Designing a minibinder against an Acidihalobacter dehydratase

An aspartate stood out at this site on hydroxymyristoyl-ACP dehydratase from Acidihalobacter, a negative charge on an otherwise largely hydrophobic stretch of helix. Beside it ran an exposed strand edge and several loops. The structures and binding effects described here were all computed, and none was measured.

Target sequence: MNQPGFNIPPSHPALTGHFPGEPIVPGVVILDEVIAAASAAWPELRISGVRTAKFHTPLKPDEACRIEFECTPTGQLRFAARHGDTLVAEGSLAVADDDA

Starting binder, 77 residues: GYYTIRNLRFERVPEDDRIPFLSIRIRPDDDDYYLITFFLPRDGEVRRFTNRVTKKEFLEHPELIYFDFGASNIKIQ

Predicted structure:
């Protein structure tokens, strides 16, 4: 897999009742996909959470997302999730190296 | 919509058949805080996200509870 990403199908259980007639992917589901992609890319890292996440655009089912990661000069692991050119979410992950 | 969350804790816990797909639990943490916990089953484990918010934030910004992003089973204690 050259580019991490995800696609939430319309049948995804988290969409039940969210919202009738207008399905929207929950933000926590997006974060879980981002963490799973980061864990696959860096299996030795213990990701302990999300320092910050900004949600810019609602994500609908079948809008495939591409995830870009960047390790900043300060050692933070940042992410950006995009559907096409549209920024859906961005932020930074917390890594528990200090608590190991 | 545009919104921001901060300091969300993440843990992997063993699968528990009693946890429905995406559930939310809200409970007091002390006099001034609520602890909001999200449970997501995934690949034979449960992903647990925990957000600690002030009671003021909770009352002024209910979207932080619901954000929301798809909570079909919310339990308030």
């Amino acid at each position: 897999m050259n580019q991490p990403g995800f696609n939430i199908p319309p049948s995804h259980p988290a969409l039940t009742g969210h919202f009738p007639g207008e399905p929207i992917v929950p933000g926590v589901v997006i974060l879980d996909e981002v963490i799973a992609a980061a864990s696959a890319a860096w299996p030795e890292l213990r990701i302990s959470g999300v320092r910050t996440a900004k949600f810019h655009t609602p994500l609908k089912p079948d809008e495939a997302c591409r995830i870009e990661f960047e390790c900043t000069p300060t050692g933070q692991l940042r992410f950006a999730a995009r559907h096409g050119d549209t920024l859906v979410a961005e932020g930074s992950l917390a890594v528990a190296d200090d608590d190991a | 919509g545009y919104y921001t969350i901060r300091n969300l804790r993440f843990e992997r816990v063993p699968e528990d058949d009693r946890i429905p797909f995406l559930s939310i639990r809200i409970r007091p943490d002390d006099d001034d805080y609520y602890l909001i916990t999200f449970f997501l089953p995934r690949d034979g484990e449960v992903r647990r996200f925990t957000n600690r918010v002030t009671k003021k934030e909770f009352l002024e910004h209910p979207e932080l509870i619901y954000f929301d992003f798809g909570a079909s089973n919310i339990k308030i204690q």

The binder's first strand paired with the target's edge from S48 to F55, while its third and fourth strands lay against the helix carrying that aspartate, D32. Each design introduced substitutions into the best binder so far, the parent sequence, and was compared with it.

1. The first design changed F to A at position 21 and E to R at position 63. Binder F21, in a loop, had rested on target H12, P13 and A14, while E63, in the second helix, had no steady partner. As a result, predicted affinity was gained, and this became the parent sequence. Neither new residue held a steady contact, but binder L22 traded target P26 for P13, and F49 left target L31. Removing the ring may have let the loop settle, though either substitution could have been responsible.

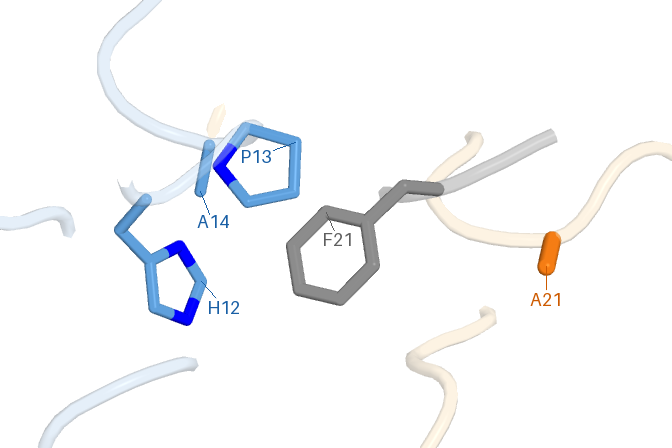
F to A at position 21 beside target H12, P13 and A14, with the old side chain gray, the new one orange and the target's residues blue. In every panel, a dashed line is a polar contact in that particular model; the text goes by what most predictions agree on, which may be fewer bonds.

2. This design combined L to M at position 8, L to K at 40 and R to Y at 47. Binder L8 had paired with and packed against target V50, L40 had covered target V28, V29 and D32, and R47 had formed a salt bridge with D32. The models suggested that this left affinity far lower. No reliable complex emerged. Placing a charge against valines while removing a salt bridge was a plausible cause.

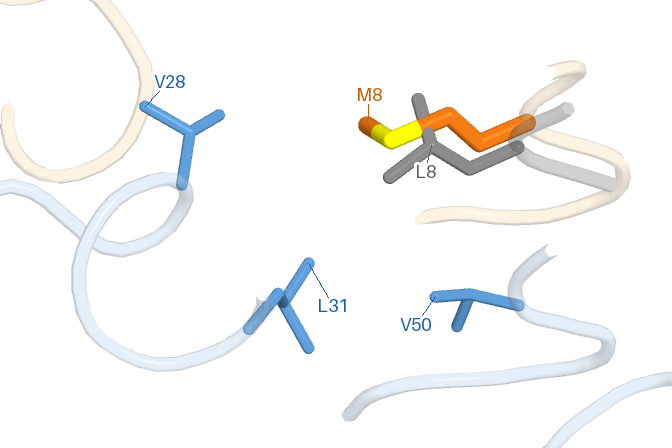
L to M at position 8, with target V28, L31 and V50.

3. Next came Y to F at position 2, F to E at 10 and L to M at 40. Binder Y2 had leaned on target F55 and H56, F10 on target I35 with a backbone hydrogen bond to S48, and L40 on the target helix. The variant was predicted to bind far worse. Its placement was uncertain, so I could only suspect the glutamate, the least conservative change, which offered a carboxylate to a hydrophobic partner.

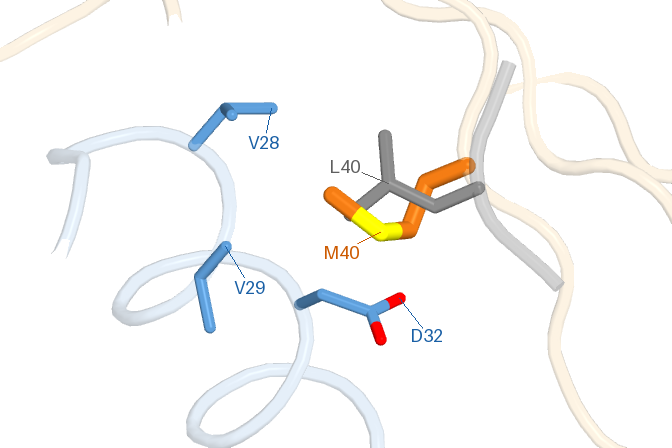
L to M at position 40, with target V28, V29 and D32.

4. Here the substitutions were R to L at position 47 and F to I at 67. Binder R47 had both packed and paired its charge with target D32, whereas F67, in the second helix, had only grazed target P26 and G27. Introducing the pair brought a steep decline in predicted binding. The model could not dock it convincingly. Leucine cannot form a salt bridge, which may have mattered more than the change at the lightly engaged position 67.

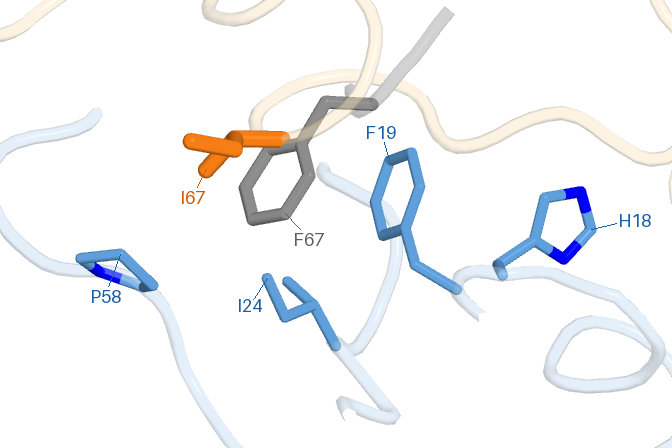
F to I at position 67, with target H18, F19, I24 and P58.

5. This design carried R to H at position 6, L to F at 40 and Y to V at 66. Binder R6 had brushed target V50, R51 and T52, L40 had covered target V28, V29 and D32, and Y66 had no steady contact. With these changes, much predicted affinity was lost. Binder H6 hydrogen-bonded to target T52, and F69 gained backbone bonds to target G27 and V28. However, F40 missed target V28 and I5 stopped packing on target A53. The new bonds apparently did not compensate for poorer packing.

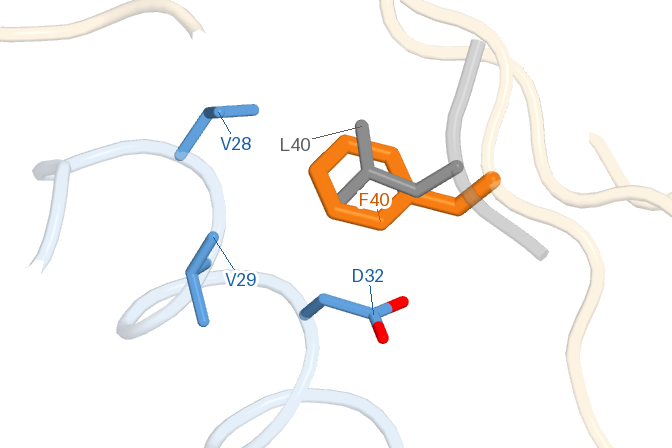
L to F at position 40, with target V28, V29 and D32.

6. L to I at position 40 was joined by Y to F at 66 and F to R at 67. Binder L40 had sat on the target helix, Y66 had been free, and F67 had skimmed target P26 and G27. Affinity, as modelled, ended up far lower. Binder I40 kept the leucine's partners, F66 grazed target H18, and R67 packed on target F19 with a backbone bond to H18. Although binder I5 lost its packing on target A53, the contacts did not explain so large a drop.

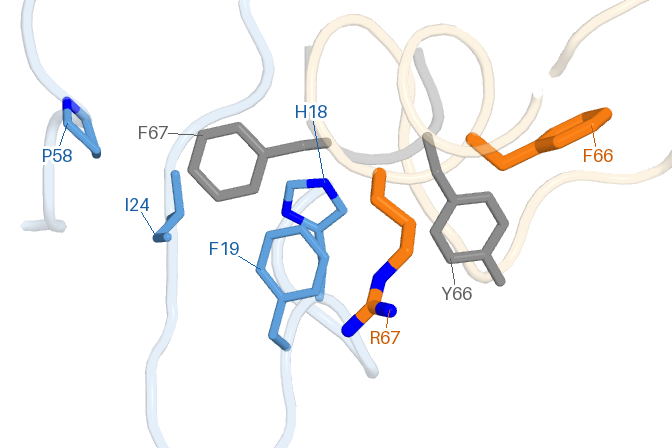
F to R at position 67 and Y to F at 66, with target H18, F19, I24 and P58.

7. L to I at position 40 and F to R at 67 were tried again, now with R to K at 47, whose arginine had bridged to target D32. This variant was expected to bind far worse than the parent sequence. It found no dependable binding orientation. Lysine keeps the charge but lacks arginine's broad hydrogen-bonding group, though the other substitutions had already fared badly without it.

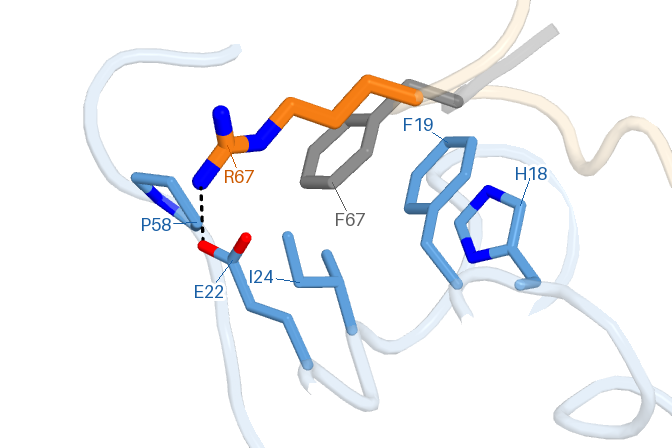
F to R at position 67, with target H18, F19, E22, I24 and P58.

8. The next pair was R to P at position 6 and F to M at 67. Both original residues had made only glancing contact, binder R6 with target V50 to T52 and F67 with target P26 and G27. What followed was a sharp decline in computed binding. No trustworthy arrangement was found. Proline lacks an amide hydrogen and restricts the backbone, so it probably distorted the strand that paired with the target.

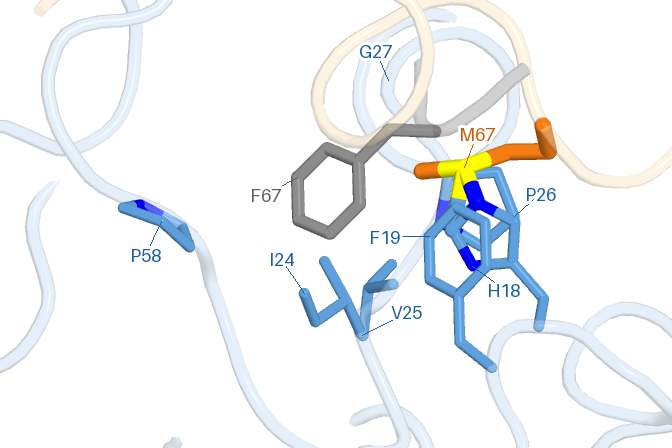
F to M at position 67, with target H18, F19, I24 to G27 and P58.

9. This design changed F to I at position 10 and Y to F at 66. Binder F10 had packed on target I35 and bonded through its backbone to S48, while Y66 had no regular partner. The result was a large loss of predicted affinity. Binder I10 kept those contacts and added target G49, and F66 stayed unengaged. Elsewhere, binder L22 shifted from target P13 to P26 and V28, L40 left target V28, and I5 stopped packing on target A53. The smaller, branched side chain may have altered how the sheet sat.

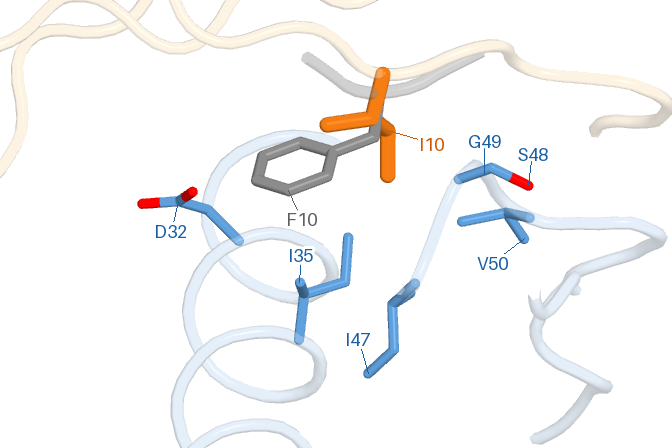
F to I at position 10, with target D32, I35 and I47 to V50.

10. Here F to N at position 38 came with F to M at 67 and D to A at 68. Binder F38 had packed on target V28, while F67 had brushed target P26 and G27, and D68 target H18 and P26. The calculation left affinity higher, and this became the parent sequence. Binder N38 still touched target V28. M67 packed on target F19 and P58 and bonded backbone to backbone with G27, as A68 did with target G27 and V28. Binder R63 gained a salt bridge to target E22, Y2 reached target P58, and I5 packed on target F55 instead of A53. A flexible methionine and a small, uncharged alanine probably let the second helix approach more closely, but no substitution was tested alone. Methionine's presence here also strengthened the suspicion of proline in design 8.

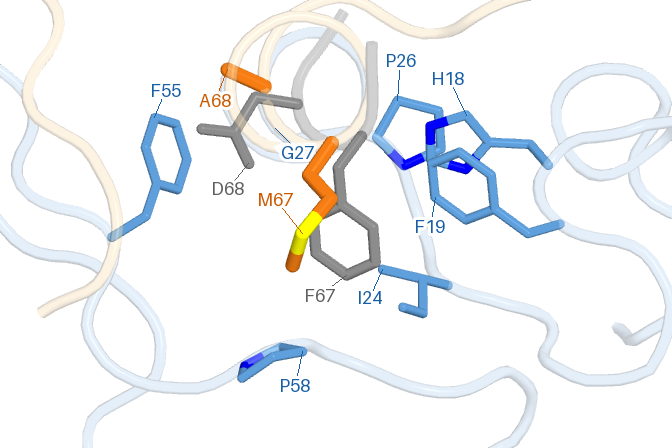
F to M at position 67 and D to A at 68, with target H18, F19, I24, P26, G27, F55 and P58.

11. This design introduced N to Q at position 7, F to Q at 10 and R to M at 63. Binder N7 had made backbone bonds to target V50 and R51, F10 had covered target I35, and R63 had engaged target F19 and E22. The variant was modelled as a far weaker binder. Q7 lost the bond to target V50, M63 kept target F19 without the salt bridge, and Q10 still met target I35. Binder N38 and F49 also left target V28. Weaker strand pairing, a lost charge pair and a polar group on isoleucine could each have contributed.

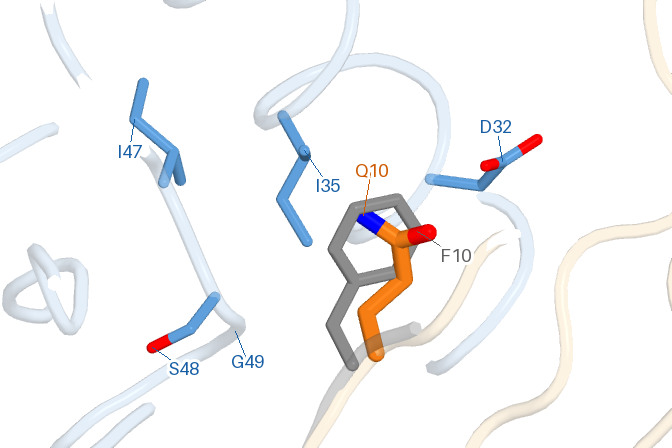
F to Q at position 10, with target D32, I35 and I47 to G49.

12. R to S at position 9 accompanied L to V at 40. Binder R9 had skimmed target S48 and G49, and L40 now rested on target V28 and V29. Making both substitutions gave a large decline in predicted binding. S9 remained peripheral, while V40 touched only target D32. Binder F10 gained packing along target I47 to G49, but F49 lost target V28 and R47 stopped packing on target D32. Valine was probably too short to cover the hydrophobic patch.

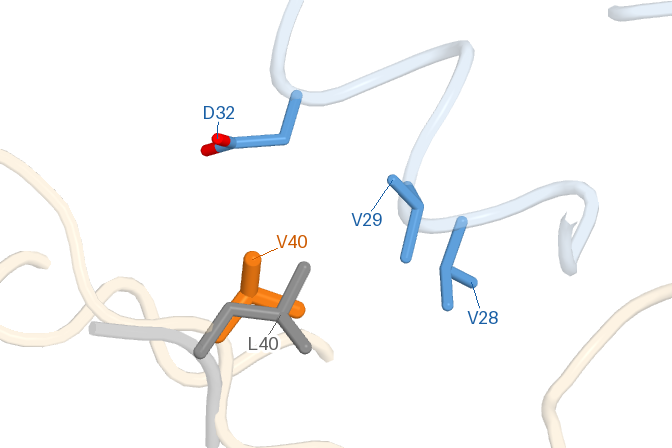
L to V at position 40, with target V28, V29 and D32.

13. The substitutions were I to M at position 5, N to T at 7 and F to E at 69. Binder I5 had packed on target F55 and paired with A53, N7 had paired with target V50 and R51, and F69 had grazed target P26 and V28. In consequence, computed affinity fell heavily. The complex was too uncertain to read. Disturbed strand packing or a charge near nonpolar residues might have been responsible.

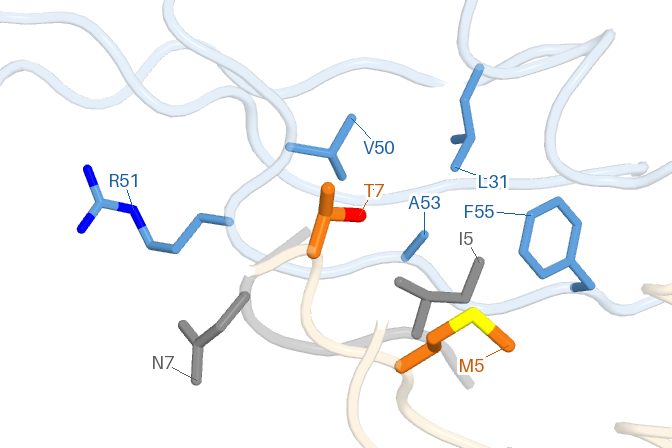
I to M at position 5 and N to T at 7, with target L31, V50, R51, A53 and F55.

14. This design paired R to F at position 42 with F to I at 69. Binder R42 had formed salt bridges with target D32 and E33 and touched A36, while F69 had lain lightly on target P26 and V28. The prediction put affinity far lower. No credible docking resulted. A phenyl ring cannot complement carboxylates, making the lost arginine the likelier cause.

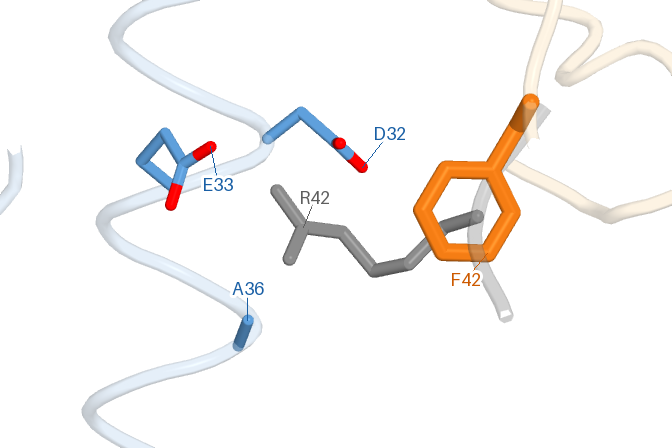
R to F at position 42, with target D32, E33 and A36.

15. Y to N at position 3 came with L to I at 40 and A to F at 68. Binder Y3 had made a backbone bond to target F55, L40 had covered target V28 and V29, and A68 had bonded to the backbone of target G27 and V28. The variant was predicted to bind much less well. Those contacts survived, I40 added target D32, and F68 packed on target G27, V28, L31 and F55. Binder Y2, however, lost its hold on target F55 and H56. The added ring may have crowded the end of the first strand.

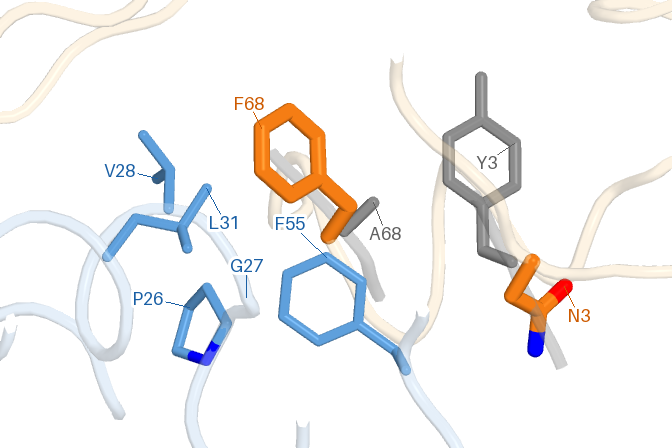
A to F at position 68 and Y to N at 3, with target P26, G27, V28, L31 and F55.

16. This design changed Y to A at position 2, R to T at 9 and G to H at 70. Binder Y2 had packed along target F55 to P58 and bonded to the F55 backbone. R9 had brushed target S48 and G49, and G70, in a loop, target H18 and P26. Together they brought a decline in modelled binding. All the new residues made only glancing contact, although binder Y3 gained packing on target F55. Losing the tyrosine's broad surface was the likeliest explanation.

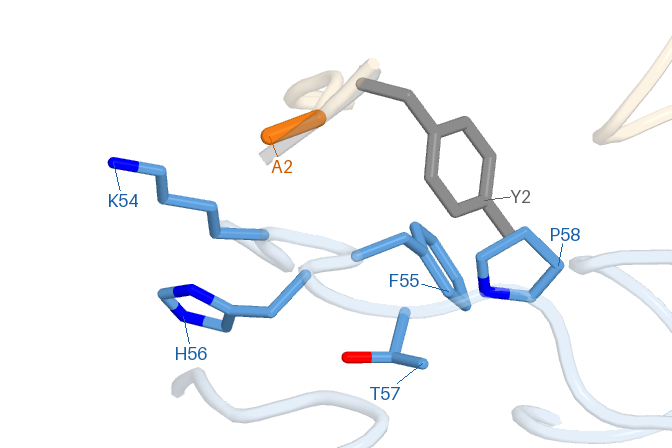
Y to A at position 2, with target K54 to P58.

Design 10 was the best overall, with a confidently modelled interface and far better predicted binding than the start. It carried F to A at position 21, F to N at 38, E to R at 63, F to M at 67 and D to A at 68.

Final binder: GYYTIRNLRFERVPEDDRIPALSIRIRPDDDDYYLITNFLPRDGEVRRFTNRVTKKEFLEHPRLIYMAFGASNIKIQ

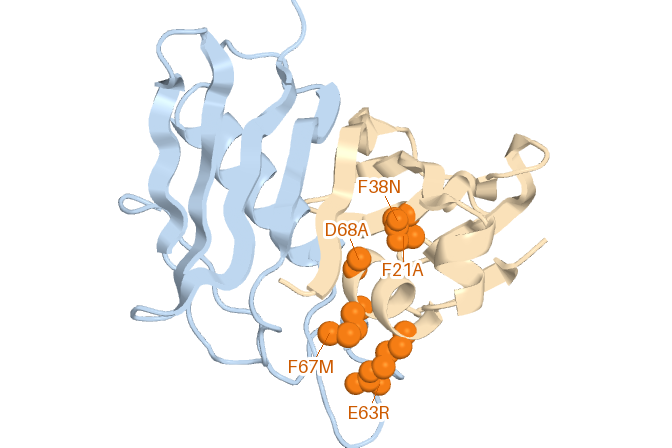
The final complex, with the target pale blue, the binder pale orange and the side chains that differ from the start as orange spheres.

Because substitutions always came in groups, preferences at single positions remained inferences. The predictions favored an unbroken first strand pairing with the target edge through binder positions 2, 3, 5, 7, 8 and 10. Aromatic side chains suited positions 2 and 10, and aliphatic ones 5 and 8. Against the target helix they favored leucine at 40 and phenylalanine at 49 over V28, with arginines at 42 and 47 meeting D32. Toward the target loops they favored a small residue at 21 beside L22, arginine at 63 for target E22, methionine at 67 for target F19 and P58, and alanine at 68 against the backbone of target G27 and V28. They disfavored designs with proline in the pairing strand, charges on hydrophobic patches, bulk at 68, or any of the replacements tried for L40, F10 and the arginines facing the target's aspartate.